A tryptophan on a helix of the target sat between both halves of this antibody Fv, touched by VH CDR3 and VL CDR1. The target was the DinI-like protein Z3305/ECs2939 from prophage CP-933V of Escherichia coli O157:H7. All structures and binding changes here came from computer prediction, with nothing measured at the bench.

Target sequence: MRVEICIAKEKITKMPNGAVDALKEELTRRISKRYDDVEVIVKATSNDGLSVTRTADKDSAKTFVQETLKDTWESADEWFVR

Starting Fv: VH: QVQLVQSGAEVKKPGSSVKVSCKASGYTFTNYYMHWVRQAPGQGLEWMGEINPENGNTDYNQRFKGRVTITADESTSTAYMELSSLRSEDTAVYYCARDYNPLSFFPGIWGQGTLVTVSS VL: DIVMTQTPLSLSVTPGQPASISCRSSQSLQESPFFKYLHWYLQKPGQSPQLLIYEISRRASGVPDRFSGSGSGTDFTLKISRVEAEDVGVYYCMQDLQLPPTFGQGTKLEIK

Predicted starting complex, target first:
């Protein structure tokens, strides 16, 4: 499974140092509870976006990843500790 | 536990400046933006600006540009807001507020507020 | 600036009854699949504002489930299913889609 997460540039520039890498690690950990061979890629773009590929069940996988992303983002005080 | 403790009330004359402090505790100071929001007596809330304490980068409401300066001191976990050329219309309670979490860039945890009275 | 308009500006509610507060933005608060730019605050008498609902519908930590938020585009609603005495105060909506973030003018909730 390949997960591409596009984050708007104005939001990426507000993220603390190391937060992008920490987000990738935490998302990989959470998604891997349900899917095998998970690769998470985070990109700075002009618009937010989500792409899920290399899976047979794209619609269910995208729904799960989208909810997982929301939950992970909102709990950053739990997993982003420096 | 997360706390934002602000400096005490101030009475100022028109044309002077005020500097309000906001001392943070219970969290990693550099992981969260600090906002400043004011409230004139009997009125609503007005966002003044924000700072990233990690690098000192600021954004200001253009209505205050040139009069407001926001700073942060990582060594004391303290943010500051200085408002210059005070007018009677600047009489308000001034709040600091921290981001809700490191990736949620809107006010979440608020200080107790600092009353600044501008009168002759 | 995006102007946030709240209605009503005040309301008086019998304890145990529902309450509803409307917030309208001067332009669409376009959301992404992941991020929403409308939040609600409560300022109880003599207190600082506190975050109540974030990203349209998500309750902040410790906020009772009688509070709910909904809406999209330019129209947003905060609902209290059963008003309690501790719910008195001024409710503000706020947008953070564009700088500067802006608040509505507030809705004062009182107990009848």
């Amino acid at each position: 499974m390949r997960v591409e997460i596009c984050i708007a540039k104005e939001k990426i520039t507000k993220m603390p140092n190391g937060a992008v890498d920490a987000l990738k690690e935490e998302l990989t950990r959470r998604i891997s509870k349900r899917y095998d061979d998970v690769e998470v890629i985070v990109k700075a773009t002009s618009n937010d976006g989500l792409s899920v590929t290399r899976t047979a069940d794209k619609d269910s996988a995208k729904t799960f990843v989208q909810e997982t992303l929301k939950d992970t983002w909102e709990s950053a005080d739990e997993w982003f500790v420096r | 536990q997360v706390q934002l403790v602000q400096s005490g009330a101030e009475v100022k004359k028109p044309g002077s400046s005020v500097k309000v402090s906001c001392k943070a505790s219970g969290y990693t100071f550099t992981n969260y933006y600090m906002h400043w929001v004011r409230q004139a007596p009997g009125q609503g809330l007005e966002w003044m600006g924000e700072i990233n304490p990690e690098n000192g980068n600021t954004d200001y409401n253009q209505r205050f540009k040139g009069r407001v300066t926001i700073t942060a001191d990582e060594s004391t976990s303290t943010a500051y807001m200085e408002l210059s050329s005070l007018r009677s219309e600047d009489t308000a309670v001034y709040y600091c507020a921290r981001d809700y979490n490191p990736l949620s860039f809107f006010p979440g945890i608020w200080g107790q507020g600092t009353l600044v009275t501008v009168s002759s | 600036d995006i102007v946030m308009t709240q209605t009503p500006l005040s309301l008086s509610v019998t304890p145990g009854q529902p309450a509803s507060i409307s917030c309208r933005s001067s332009q669409s608060l376009q959301e992404s699949p992941f991020f929403k730019y409308l939040h609600w605050y409560l300022q109880k008498p003599g207190q600082s504002p506190q975050l109540l609902i974030y990203e349209i519908s998500r309750r902040a930590s410790g906020v009772p489930d009688r509070f709910s938020g909904s809406g999209s585009g330019t129209d947003f609603t905060l609902k209290i299913s059963r008003v309690e005495a501790e719910d008195v105060g001024v409710y503000y909506c706020m947008q953070d889609l564009q700088l500067p973030p802006t608040f509505g003018q507030g809705t004062k909730l009182e107990i009848k």

Numbering runs sequentially along each chain, not by an antibody scheme. Binder residues carry VH or VL, and unprefixed ones, like that tryptophan, W73, are the target's. Each design made one swap in the incumbent, the best design up to that point.

The first swap was VH L103I, in CDR3. The leucine lay against M15, W73, A76 and W79, and its backbone hydrogen-bonded to W73. Predicted affinity was about the same, so the starting Fv remained the incumbent. Isoleucine kept all those contacts, suggesting that this hydrophobic patch accepted either branching pattern at that size.

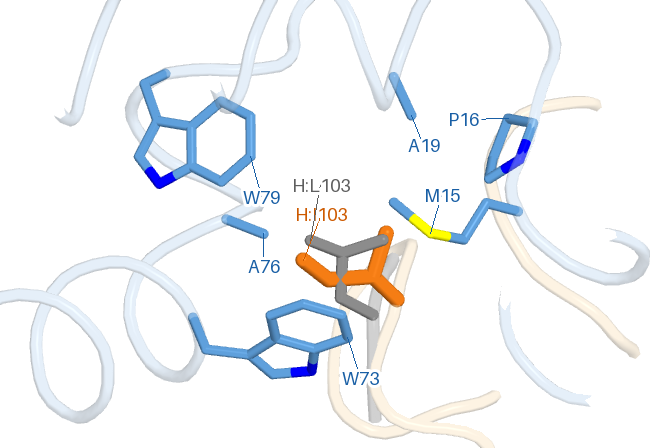
VH L103I beside M15, W73, A76 and W79, with the old side chain gray, the new one orange and target residues blue. In every panel, a dashed line is a polar contact in that particular model; the text counts only contacts that most of the models share.

VL F35Y added a hydroxyl to a CDR1 ring that touched K11, D48 and W73. It was predicted to boost binding greatly and became the incumbent. Tyrosine stayed on K11 and W73 but left D48, while nearby VL P33 gained contact with G49, L50 and Q66. The hydroxyl showed no hydrogen bond to the target, so the benefit may have come from a better-seated loop.

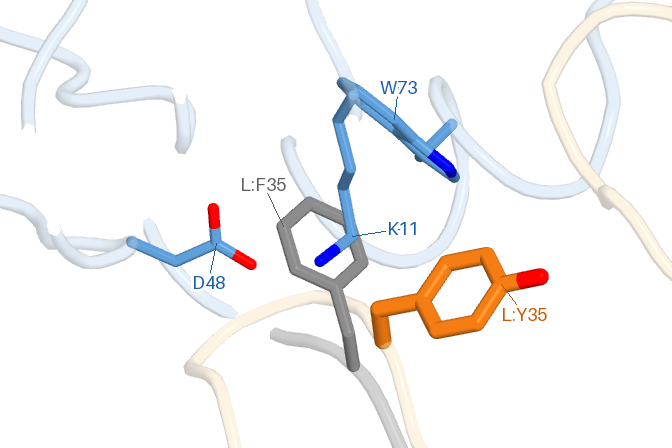
VL F35Y with K11, D48 and W73.

In VH CDR1, Y32R replaced a tyrosine that only grazed D77. Predicted affinity was lower, and the swap was dropped. Despite its opposite charge, arginine also just brushed D77 and formed no salt bridge. The contacts did not explain the decline.

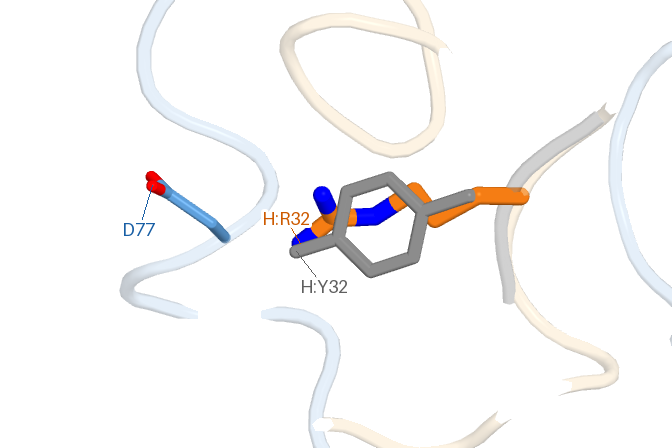
VH Y32R near D77.

VH L103Y put a larger, polar-tipped ring where leucine met M15, W73, A76 and W79. This design was predicted to diminish binding sharply, and leucine stayed. Tyrosine reached I7 and K11 and still touched M15 and W73, but lost A76, W79 and the backbone hydrogen bond. It probably could not fit the leucine's niche and was pushed aside.

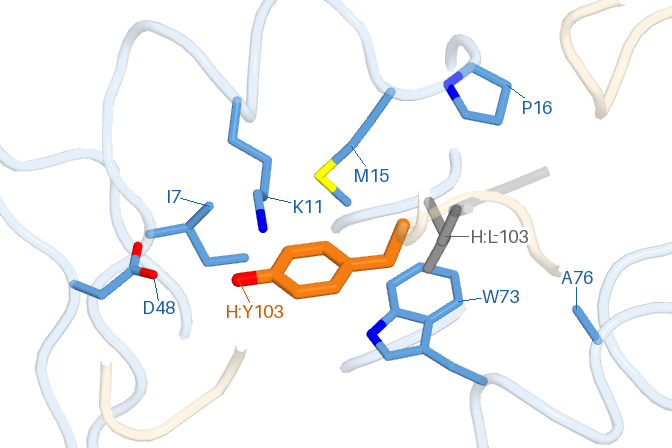
VH L103Y among I7, K11, M15, W73 and A76.

VL R58K changed a CDR2 arginine that formed salt bridges with D71 and E74 while lying against the like-charged K70. Predicted affinity came out lower, so the incumbent held. Lysine kept the E74 bridge and remained near K70, but no longer packed against it or paired with D71. Losing the broad, flat end of arginine may have cost useful contact along this helix.

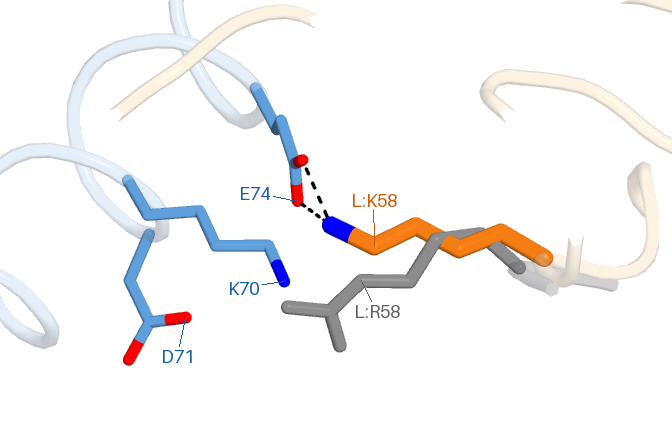
VL R58K facing K70, D71 and E74.

The proline replaced in VL P101Y, in CDR3, had no consistent contact with the target. Predicted affinity was slightly higher, and the swap was carried forward. Tyrosine hydrogen-bonded to K14, whose amino group also paired with VH E50. Its longer reach plausibly gave that lysine an extra partner.

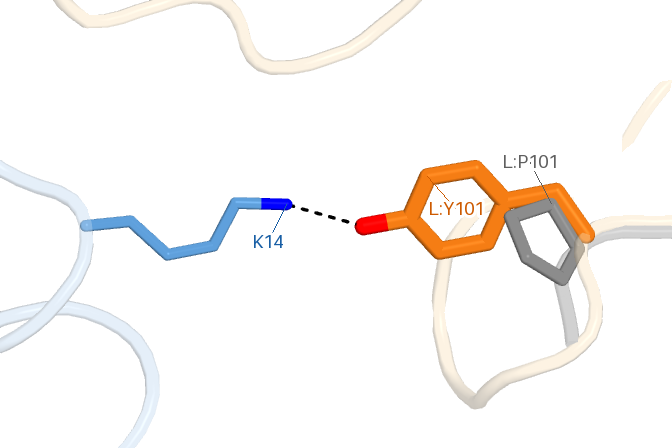
VL P101Y and K14.

VL F34I removed a CDR1 ring that by then contacted I7, K11, D48, L69, K70 and W73. Predicted binding hardly moved, and phenylalanine was retained. Isoleucine touched only D48, L69 and W73, hinting that covering these was enough.

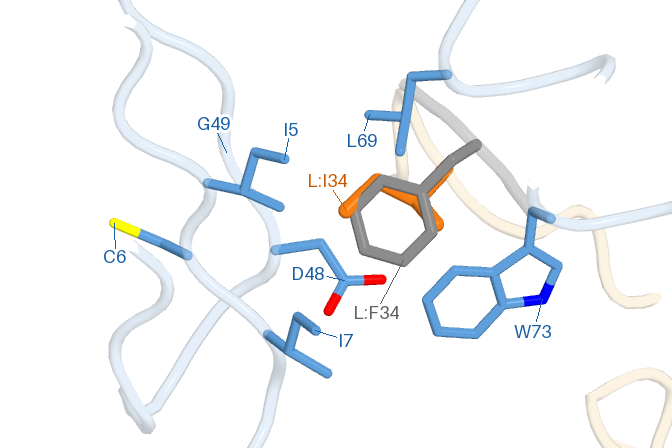
VL F34I near I7, D48, L69 and W73.

VL R58W exchanged the arginine bridging D71 and E74 for a neutral aromatic. Predicted affinity was essentially unchanged, leaving the incumbent in place. Tryptophan gave up the bridges but rested on K70, while VL E55 paired with K70 and VH S104 hydrogen-bonded to E74. Those gains, with less charge repulsion, may have offset the loss. Lysine, by contrast, had shed contacts while keeping the repulsion.

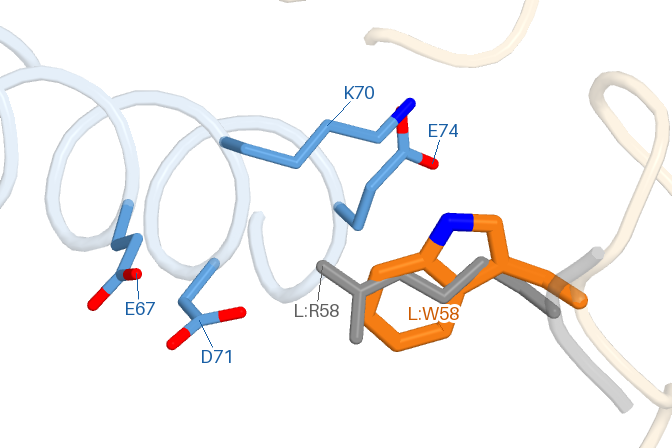
VL R58W alongside K70, D71 and E74.

VL S32Y enlarged a CDR1 serine that sat against D48 and hydrogen-bonded to it. Predicted affinity was far lower, and the design was discarded. Tyrosine still touched D48 but without the hydrogen bond, and VL P33 came away from D48 and G49. A small polar residue probably let this loop approach more closely than a ring could.

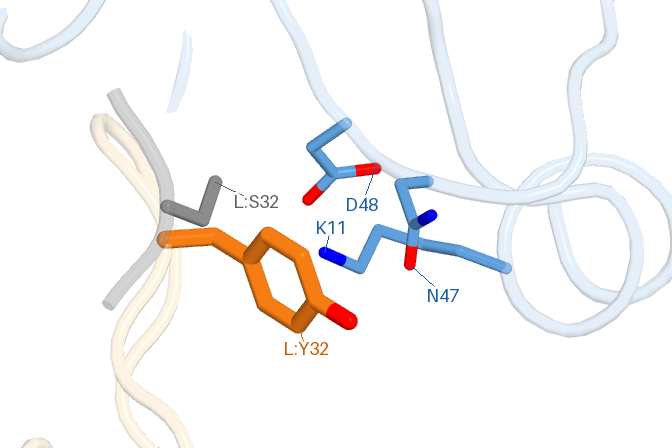
VL S32Y with K11, N47 and D48.

VH L103F placed a purely hydrophobic ring at the leucine contacting M15, W73, A76 and W79. The swap was predicted to diminish binding and was not kept. Phenylalanine preserved those contacts and the backbone hydrogen bond, even adding P16, A19 and L23. However, VH F105 left M15, VH N31 left F80, and VH E54 lost its bond to the N17 backbone. As with tyrosine, the extra bulk seemed to unsettle the surrounding interface.

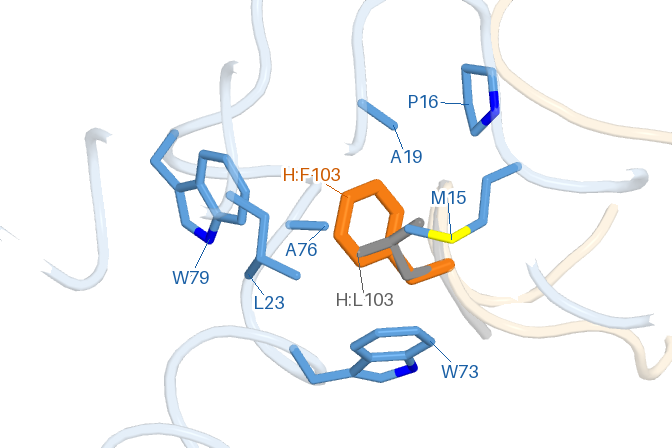
VH L103F amid M15, P16, A19, L23, W73, A76 and W79.

With VL F34M, a flexible chain replaced the ring spanning I7, K11, D48, L69, K70 and W73. Predicted affinity stayed level, and the incumbent stood. Methionine settled on D48, L69 and W73, just as isoleucine had, further suggesting that this hydrophobic position did not need to be aromatic.

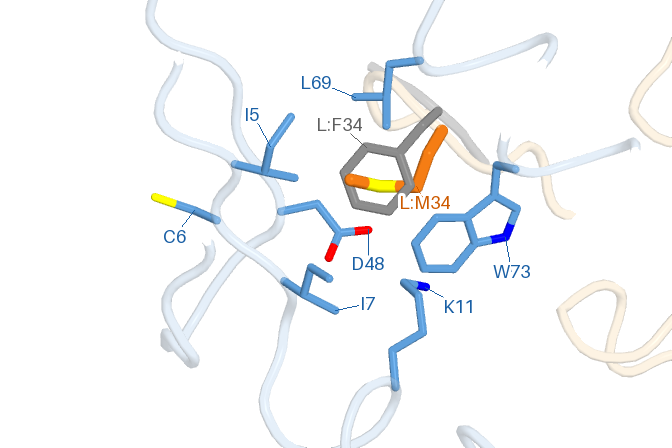
VL F34M beside I7, K11, D48, L69 and W73.

VH E54T shortened and neutralized a CDR2 glutamate that hydrogen-bonded to the side chain and backbone of N17 and formed a salt bridge with the C-terminal R82. The result was lower predicted affinity, so glutamate remained. Threonine scarcely reached N17, and hydrogen bonds to R82 from the VH T30 backbone and VH N31 also disappeared. Length and charge both likely helped hold this edge of the site, though the swap did not separate them.

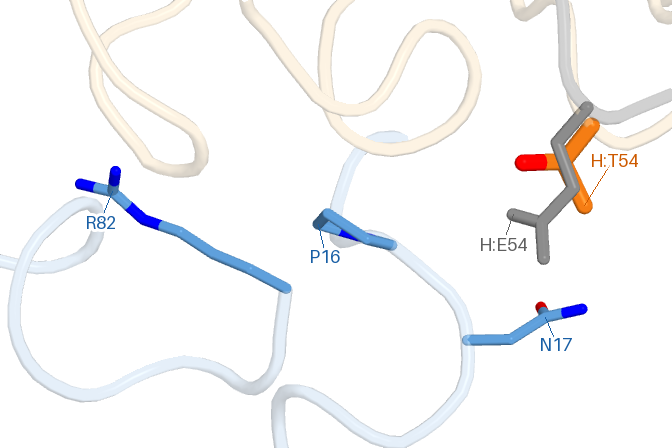
VH E54T with P16, N17 and R82.

VH N31Q lengthened a CDR1 asparagine that leaned on F80 and hydrogen-bonded to R82. It was predicted to diminish binding and was set aside. Glutamine kept F80 but lost the bond, and R82 also lost its links to the VH T30 backbone and VH E54. An extra methylene apparently disturbed the spacing of this polar network.

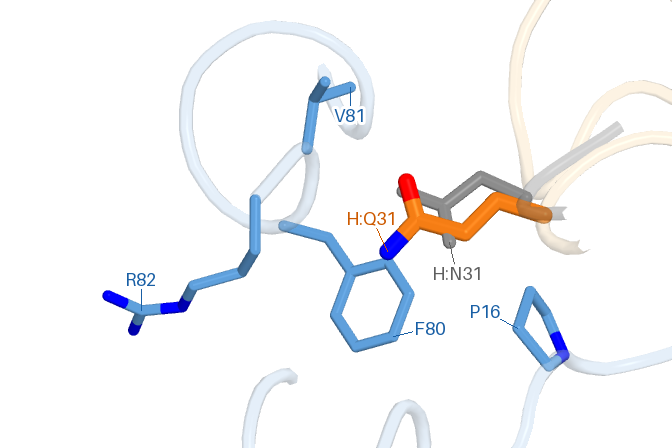
VH N31Q next to F80, V81 and R82.

VH Y33L put an aliphatic side chain in place of a CDR1 tyrosine resting on K14. Predicted affinity was higher, making this design the incumbent. Leucine still lay against K14, while VH T28 gained a hydrogen bond to the R82 backbone and VL Y37 packed against K11. The smaller residue may have suited the lysine's hydrocarbon stem while letting other parts of the Fv settle.

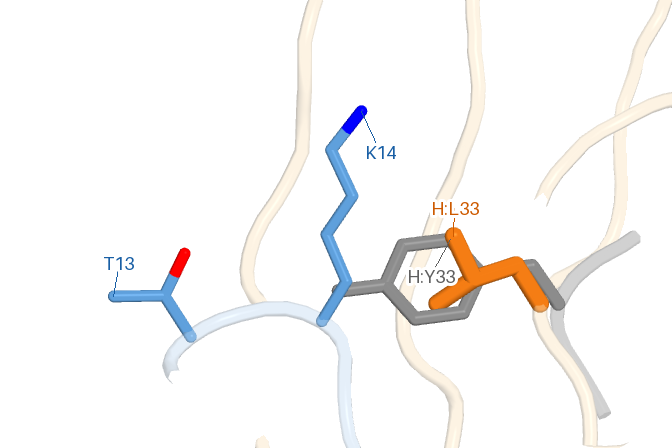
VH Y33L by T13 and K14.

VL Y37S trimmed the CDR1 tyrosine that touched and hydrogen-bonded to K11. There was little change in predicted affinity, and tyrosine was kept. Serine made no lasting target contact, but VL P33 picked up Q66 and VL F34 picked up K70. Either those shifts compensated or the K11 bond had contributed little.

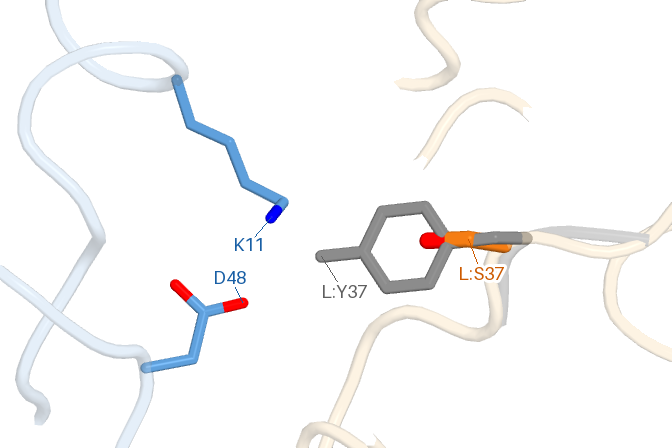
VL Y37S near K11 and D48.

The best design overall combined VL F35Y, VL P101Y and VH Y33L. Its predicted affinity was far higher than the starting Fv's, and its interface was modelled with confidence.

Final Fv: VH: QVQLVQSGAEVKKPGSSVKVSCKASGYTFTNYLMHWVRQAPGQGLEWMGEINPENGNTDYNQRFKGRVTITADESTSTAYMELSSLRSEDTAVYYCARDYNPLSFFPGIWGQGTLVTVSS VL: DIVMTQTPLSLSVTPGQPASISCRSSQSLQESPFYKYLHWYLQKPGQSPQLLIYEISRRASGVPDRFSGSGSGTDFTLKISRVEAEDVGVYYCMQDLQLPYTFGQGTKLEIK

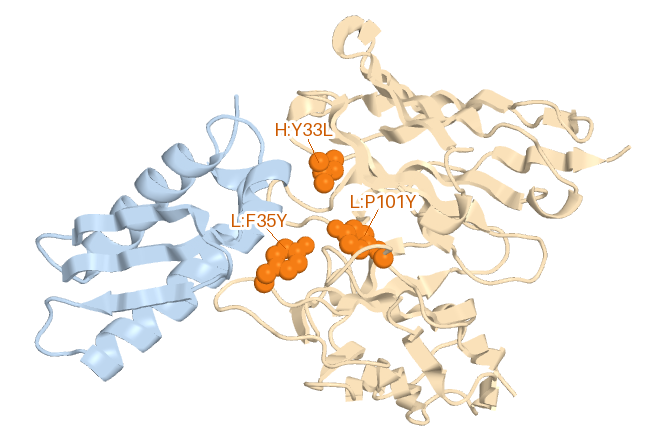
The final complex, with the target pale blue, the binder pale orange, and VL F35Y, VL P101Y and VH Y33L as orange spheres.

Against this target, the predictions favored well-fitted packing around W73: leucine or isoleucine at VH 103, tyrosine at VL 35, and a hydrophobic residue at VL 34, where several shapes served. Around K14 they preferred leucine at VH 33 and, slightly, tyrosine at VL 101, alongside the untested salt bridge from VH E50. The polar contacts did best with serine at VL 32 for D48, and with asparagine at VH 31 and glutamate at VH 54 for the N17 and R82 edge. VL 58 accepted arginine or tryptophan, and VL 37 tyrosine or serine. The predictions argued against aromatic rings at VH 103, bulk at VL 32, arginine at VH 32, lysine at VL 58, and changes to the reach of the VH 31 and VH 54 side chains holding R82.